The target is a universal stress protein family protein from Actinomycetes.

Target sequence: MAIAVGFTTKPEGQAALSTAVSEARLRNLSIVAVVPEDADLEAARTQLAESGVPHEVRPCQDLQPLADALLELAETSTVEFIVIGLRRRTPVGKLLLGSNAQRILLDAPCPVVAVKARTDG

Starting binder sequence: MSAAETRRIIRAIRAAKRAVRRGEDGIVPIGANEDLVARSVENEYAIIWRGGRTVEPTRSYNLDADDIIDIFSVFENRLLQ

Structure prediction before any mutation:
């Protein structure tokens, strides 16, 4: 049974992975990390290996949007919940909800845990 | 979904936004076994999406009330369109 998470090296992707690792430890779950940028695959593998959490790292397929990959994973396998990372553009601005985040929130067939990246960095 | 059901859910979202502004949980009953929930944790929030399964938050996820209101507005705006 797994937590699904989308990973990029941006602050919101780092926050999502850090949260997924913490939750997986507390709940004795594995992680499936979906990585939309091939350049980020080694960072994902390294960080998850250092975490000690059982995991799988998957690239997105054929320019597949991250939301499509996460939603498909949750529909076709046992995903306990999805973790998404969010950020504000500025400290006083509105939450930056791009198309992937909105689609996951609206369409996920499982619980979604949202985490905001610390300080708009 | 019927127009009456859509109006009910929109009112529930607006009520949940008001609860969140008071520092309370925001709970949107959408349908049988389907809720949209923002759970208050140490003056911050966690989102628990519907689907008949629940995930109890273990900690704050660094969301404040304004963040939850922005998220709930995504759901409300979808229904108004």
């Amino acid at each position: 049974m797994a937590i699904a998470v989308g990973f990029t090296t941006k602050p919101e992707g780092q926050a999502a992975l850090s949260t997924a690792v913490s939750e997986a430890r507390l709940r004795n779950l594995s992680i499936v990390a979906v990585v939309p940028e091939d350049a980020d695959l080694e960072a994902a593998r390294t960080q998850l290996a250092e975490s000690g959490v059982p995991h799988e790292v998957r690239p997105c397929q054929d320019l597949q949007p991250l939301a499509d990959a996460l939603l498909e994973l949750a529909e076709t396998s046992t995903v306990e919940f999805i973790v998404i990372g969010l950020r504000r553009r500025t400290p006083v601005g509105k939450l930056l909800l791009g198309s992937n985040a909105q689609r996951i929130l609206l369409d996920a067939p499982c619980p979604v845990v949202a985490v905001k990246a610390r300080t708009d960095g | 979904m019927s127009a009456a059901e859509t109006r009910r859910i929109i009112r529930a979202i607006r009520a949940a936004k008001r609860a969140v502004r008071r520092g309370e949980d925001g709970i949107v009953p959408i349908g049988a076994n389907e809720d949209l929930v923002a759970r208050s944790v140490e003056n911050e929030y966690a989102i628990i999406w519907r689907g008949g399964r629940t995930v109890e938050p273990t900690r704050s996820y660094n969301l404040d009330a304004d963040d939850i209101i922005d998220i709930f507005s995504v759901f409300e705006n979808r229904l108004l369109q």

All structures and binding outcomes here come from computed models of the complex, not from measurement.

The first variant changes D to L at position 64, a binder loop site that forms a salt bridge with target R88. Predicted binding is about the same, so the starting design remains the running best. Leucine loses the bridge and only grazes target K116, which suggests that this charge pair is dispensable.

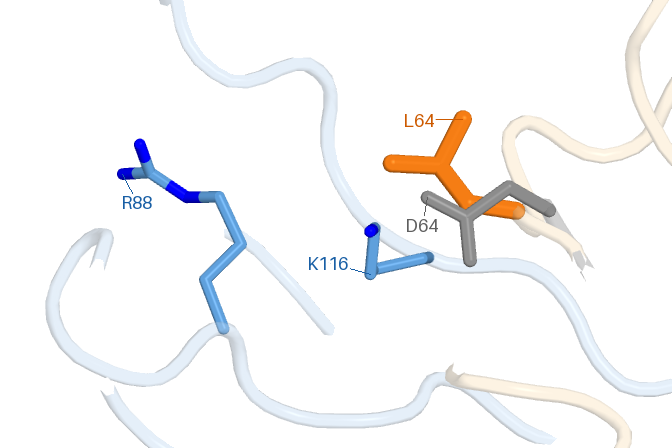
D to L at position 64 near target R88 and K116, with the old side chain gray, the new one orange and target residues blue. In every panel, a dashed line is a polar contact in that particular model; the text counts only contacts that most of the models share.

In the binder's second helix, D to E at position 66 lengthens a side chain that just brushes target R88. The variant is an equivalent predicted binder and is not kept. Glutamate retains the charge and the marginal contact, apparently changing little.

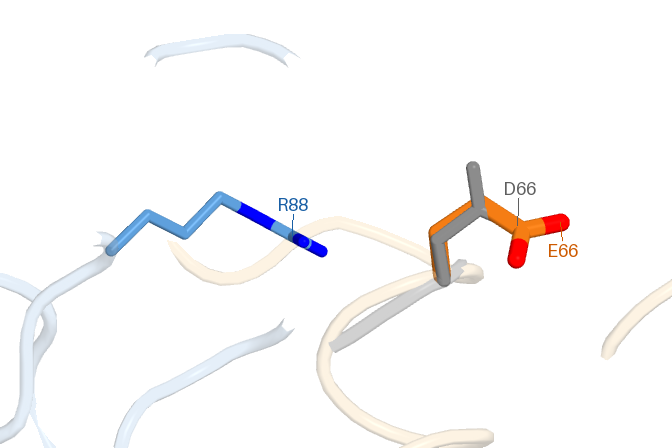
D to E at position 66, beside target R88.

The next variant combines A to S at position 12, R to Q at position 59, F to I at position 75 and L to A at position 80. Binder F75, in the second helix, rests on target L105 and L106, loop residue R59 grazes target S22, and the other two have no stable contact. The result is a better predicted binder and becomes the running best. Binder Q59 hydrogen-bonds to target E23, while I75 keeps the leucine contacts. Either could help, but this variant cannot separate them.

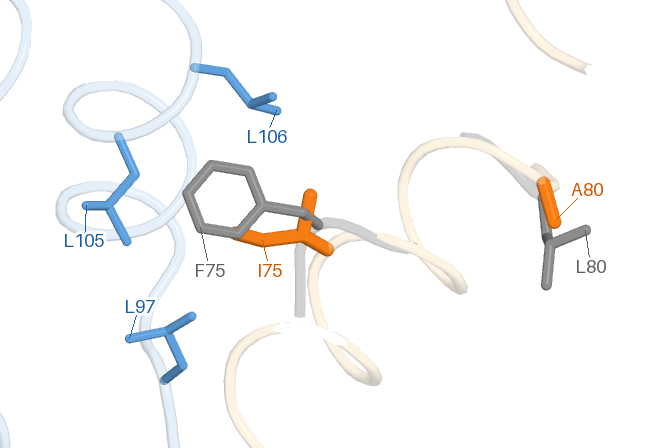
F to I at position 75 and L to A at position 80, with target L97, L105 and L106 and the old binder overlaid on the new pose.

S to P at position 60 replaces a loop serine that hydrogen-bonds to target R118. This is a far poorer predicted binder. Proline makes no lasting contact, and neighboring binder Y61 loses its backbone pairing with target K116. The rigid ring probably distorts the loop.

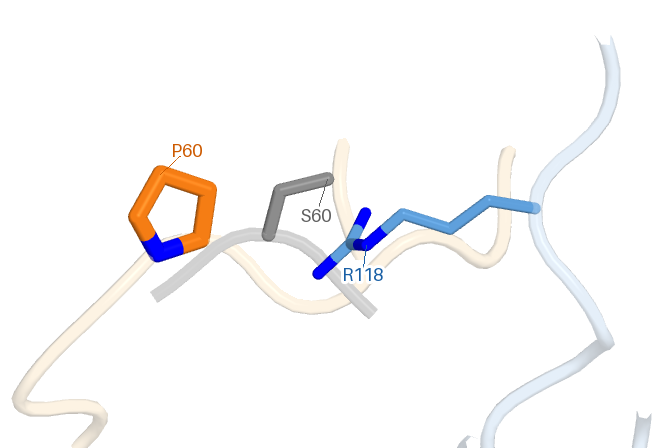
S to P at position 60, with target R118.

R to N at position 22, in the first helix, and E to K at position 34, in a loop, alter residues with no stable target contact. Together they give a better predicted binder, and both are carried forward. Binder K34 donates hydrogen bonds to the backbone of target L106 and A108. Lysine suits the exposed carbonyls at a helix end, a plausible explanation, although its effect is not isolated.

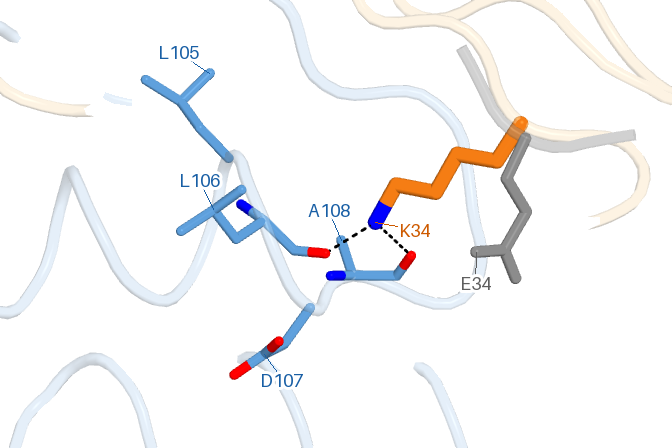
E to K at position 34, with target L105 through A108.

I to F at position 75 restores the original residue where isoleucine lies against target L105 and L106. The reversal yields a poorer predicted binder. The ring additionally reaches target L97 and Q102, but binder I71 loses target L86. The smaller side chain seems to let the helix sit better, despite touching less.

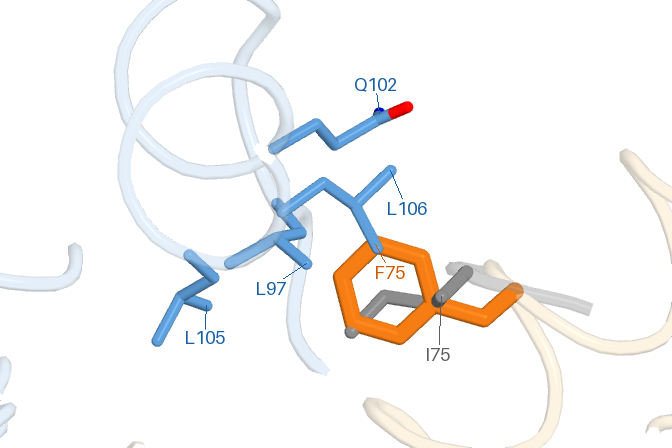
I to F at position 75, among target L97, Q102, L105 and L106.

N to D at position 62 alters a loop residue that hydrogen-bonds to target R118 and to the backbone of target K116 and A117. A much poorer predicted binder results. Aspartate gains a salt bridge with R118, but its side chain cannot donate hydrogen bonds to backbone carbonyls, and that loss likely outweighs the gain.

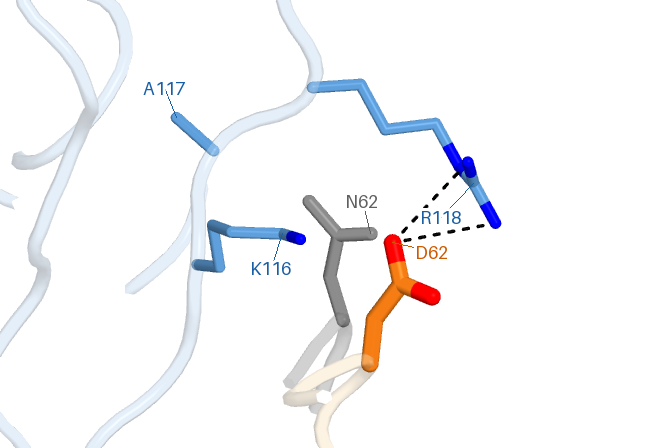
N to D at position 62, with target K116, A117 and R118.

I to W at position 71 enlarges a second-helix residue nestled against target L86 and L95. The variant is a far poorer predicted binder. Tryptophan meets target L97 and L105 instead, while binder D66 and D67 lose their links to target R89. Its bulk probably displaces the helix.

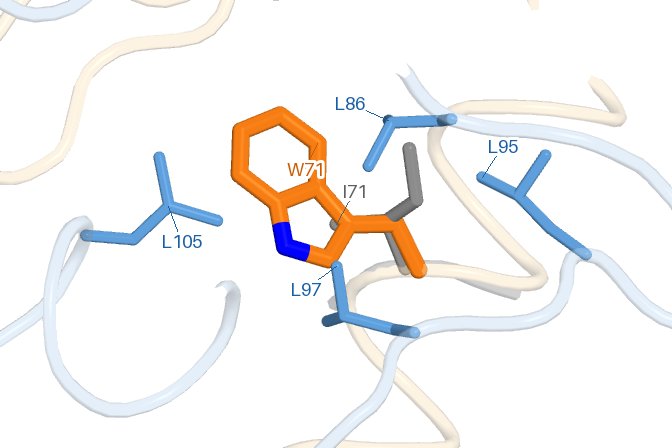
I to W at position 71, among target L86, L95, L97 and L105.

Another variant joins K to H at position 34, S to D at position 60, N to E at position 62 and D to E at position 70. The old residues contact, respectively, target L106 and A108, R118, K116 through R118, and R89 and L95. It is a much poorer predicted binder. Binder H34 and E62 lose the hydrogen bonds to the target backbone, though E62 pairs with target R118. Binder D60 disengages, and E70 moves to target K94. Losing the asparagine may again matter, but the causes are entangled.

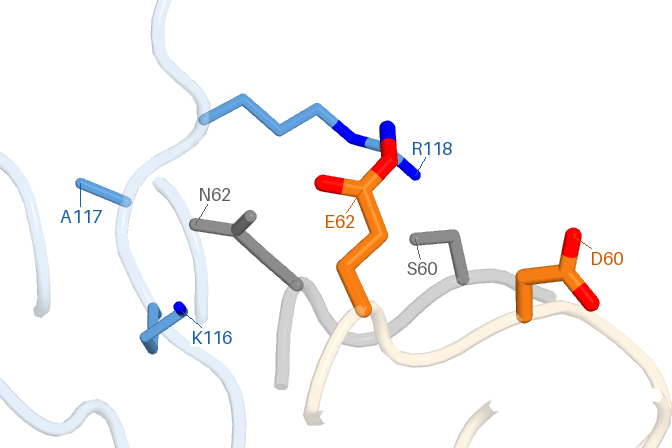
N to E at position 62 and S to D at position 60, with target K116 through R118.

W to N at position 49 removes a ring in the third strand that covers target P109 through V112. As a predicted binder the variant is comparable, and the running best stands. Asparagine only skims target P111, so the ring's broad contact may be worth less than it appears.

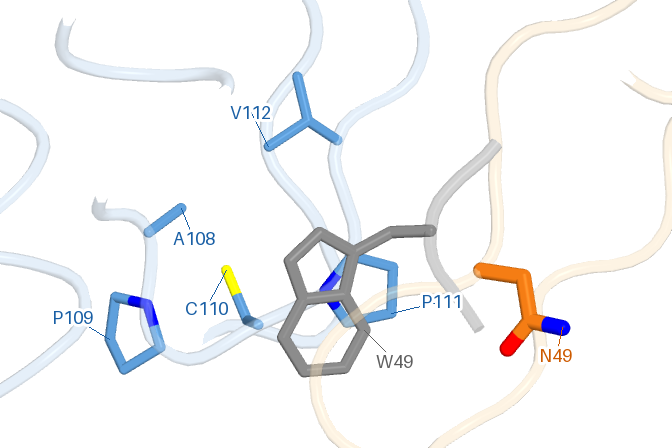
W to N at position 49, with target A108 through V112.

N to Q at position 62 is paired with D to Q at position 66. The asparagine engages target K116 through R118, and the aspartate's backbone bonds to target R89. The pair makes a poorer predicted binder. Binder Q66 keeps its bond, but Q62 no longer donates to the backbone of target K116 and A117. The longer amide may fit badly, though the charge lost at position 66 could also count.

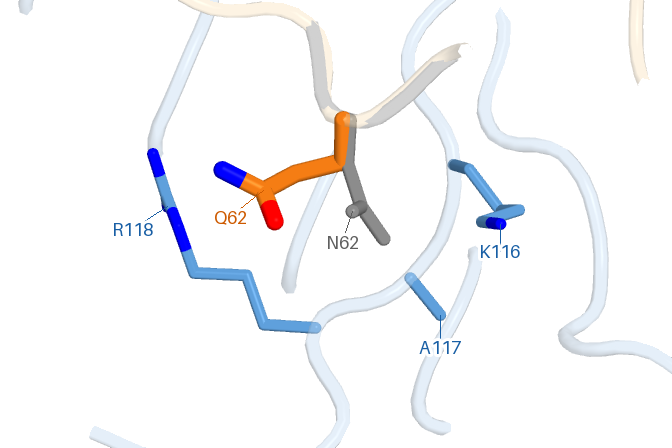
N to Q at position 62, beside target K116, A117 and R118.

R to W at position 39 changes a second-strand residue with no persistent target contact. This variant is a better predicted binder and takes over as the running best. Tryptophan also stays off the target, but the pose shifts. Binder I48 pairs its backbone with target V112 and leans on target L105, binder I47 moves from target A114 to V113, and binder K34 loses its hydrogen bonds. The strand pairing may supply the gain, but the contacts do not explain how the substitution causes it.

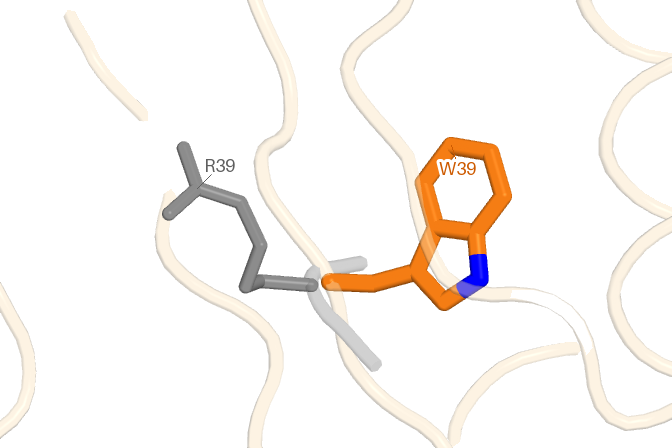
R to W at position 39, with no target residue near enough to draw.

R to F at position 50 replaces a loop arginine that hydrogen-bonds to the backbone of target L105, L106 and A108 and lies against P109 and C110. The outcome is a poorer predicted binder. Phenylalanine finds no stable partner, and binder I48 loses its strand pairing. This end of the target helix appears to favor a hydrogen-bond donor.

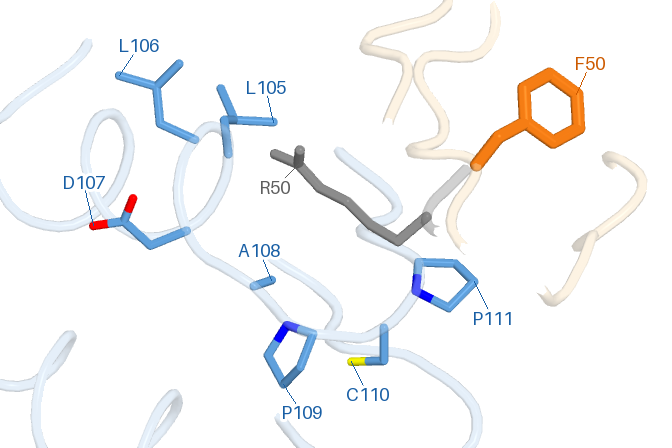
R to F at position 50, with target L105 through P111.

R to P at position 53, Q to D at position 59, D to F at position 64 and D to P at position 70 come together. The original residues touch, in order, target V79 and P109 through P111, S22 and E23, K116, and L95. The combination is a far poorer predicted binder. Binder P53 loses contact and D59 sits near the like charge of target E23, while binder F64 and P70 still touch their partners. Charge repulsion and a proline within the second helix are both plausible causes.

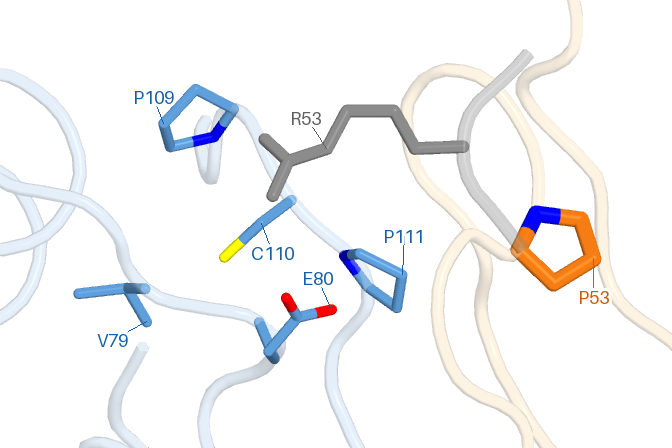
R to P at position 53, with target V79, E80 and P109 through P111.

R to A at position 53 trims the loop arginine, which bonds to the backbone of target V79 and P109 and rests on C110 and P111. The variant is neither a better nor a poorer predicted binder and is set aside. Alanine retains only the P111 contact, implying that those hydrogen bonds add little.

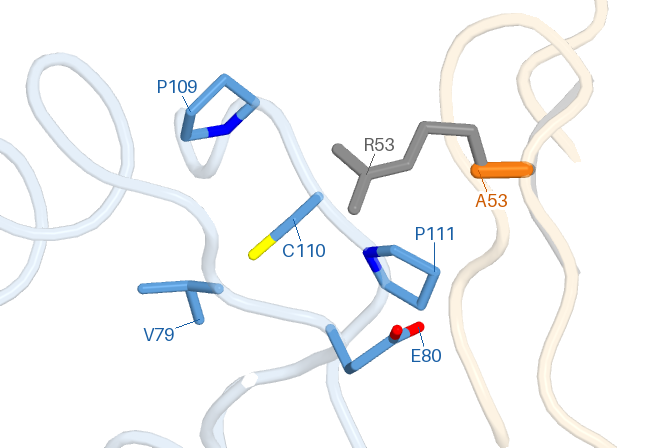
R to A at position 53, near target V79, E80 and P109 through P111.

R to K at position 53 starts from the same contacts with target V79 and P109 through P111. It gives a similar predicted binder, so arginine stays. Lysine touches target P111 and forms a salt bridge and hydrogen bond with target E80. The site seems tolerant, with little to gain from a charge pair.

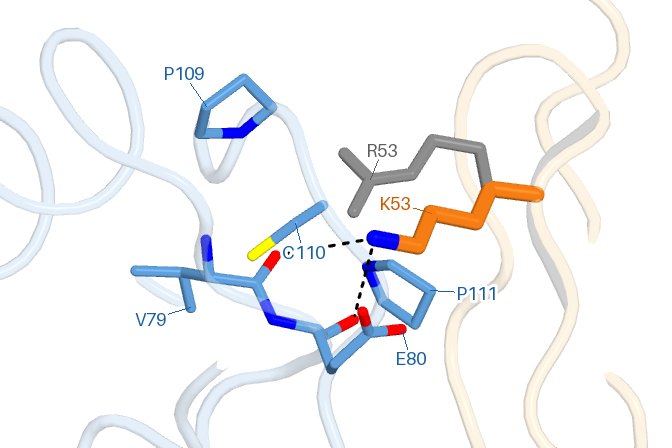
R to K at position 53, beside target V79, E80 and P109 through P111.

One variant combines T to K at position 58, S to F at position 60, Y to K at position 61 and R to F at position 78. In the binder loop, T58 touches target E23 and L26, S60 grazes target R118, and Y61 sits among target T19, E23, V113 and V115. Binder R78, in the second helix, contacts target L106 and D107. This is a much poorer predicted binder. It adopts a different pose, with binder K58 and F60 against target L105, K61 on target V113, and F78 lacking the salt bridge to target D107. Losing the threonine and tyrosine hydrogen bonds to target E23 may help unseat the loop.

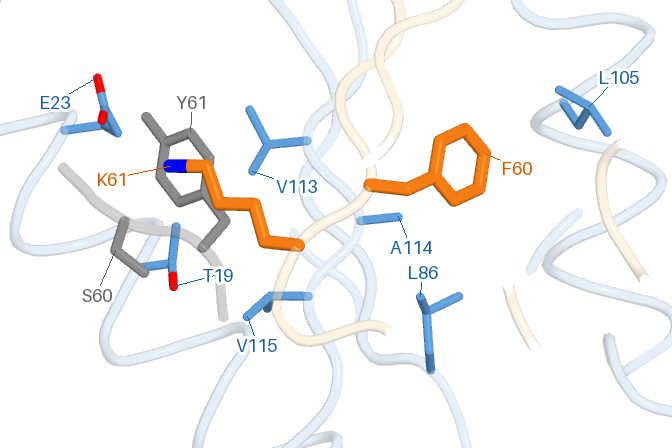
Y to K at position 61 and S to F at position 60, with target T19, E23, L86, L105 and V113 through V115.

V to A at position 55 and L to A at position 63 shorten two loop residues. The valine presses on target F81 and P111, and the leucine on target V115 and K116. What results is a far poorer predicted binder. Neither alanine holds a contact and the pose changes, suggesting that at least one of these hydrophobic side chains anchors the loop.

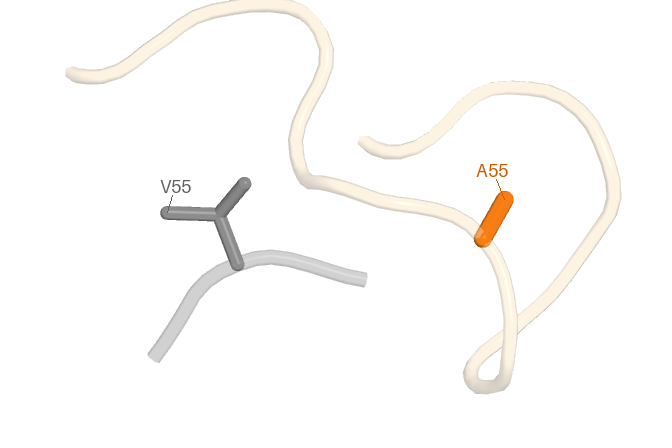
V to A at position 55, with the old binder overlaid on the new pose and no target residue near enough to draw.

The overall best is the variant that introduces W39, a far better predicted binder than the start, with a confidently modelled interface. It also carries S12, N22, K34, Q59, I75 and A80.

Final binder sequence: MSAAETRRIIRSIRAAKRAVRNGEDGIVPIGANKDLVAWSVENEYAIIWRGGRTVEPTQSYNLDADDIIDIFSVIENRLAQ

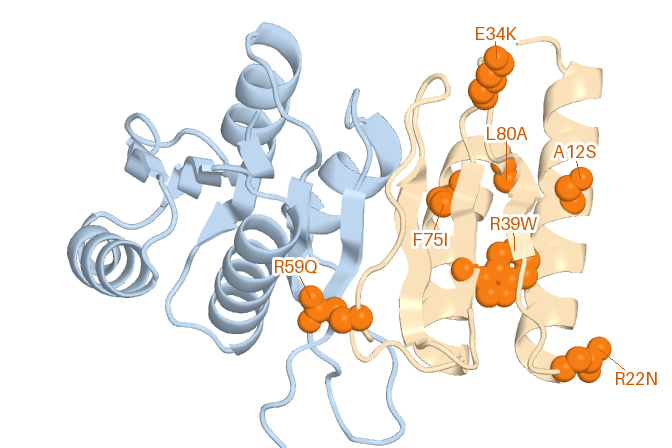
The final complex, with the target pale blue, the binder pale orange and side chains that differ from the start as orange spheres.

Against this target, the predictions favor a binder that follows target P111 through R118 with backbone pairing and well-fitted side chains. Binder I48 pairs with target V112, and binder Y61 with target K116. The loop does best with hydrophobic bulk at positions 55 and 63 and uncharged hydrogen-bond donors toward target E23 at positions 58, 59 and 61, although these sites are tested only in combinations. Position 62 favors asparagine, a short donor to the target backbone, and position 50 favors arginine over an aromatic ring. Facing target L86 and L106, positions 71 and 75 prefer isoleucine to the larger aromatics tried.

The predictions disfavor proline at position 60, acids at position 62 and possibly negative charge beside target E23. Positions 49, 53, 64 and 66 tolerate the single substitutions tried, and an added salt bridge is no assurance of a better predicted binder.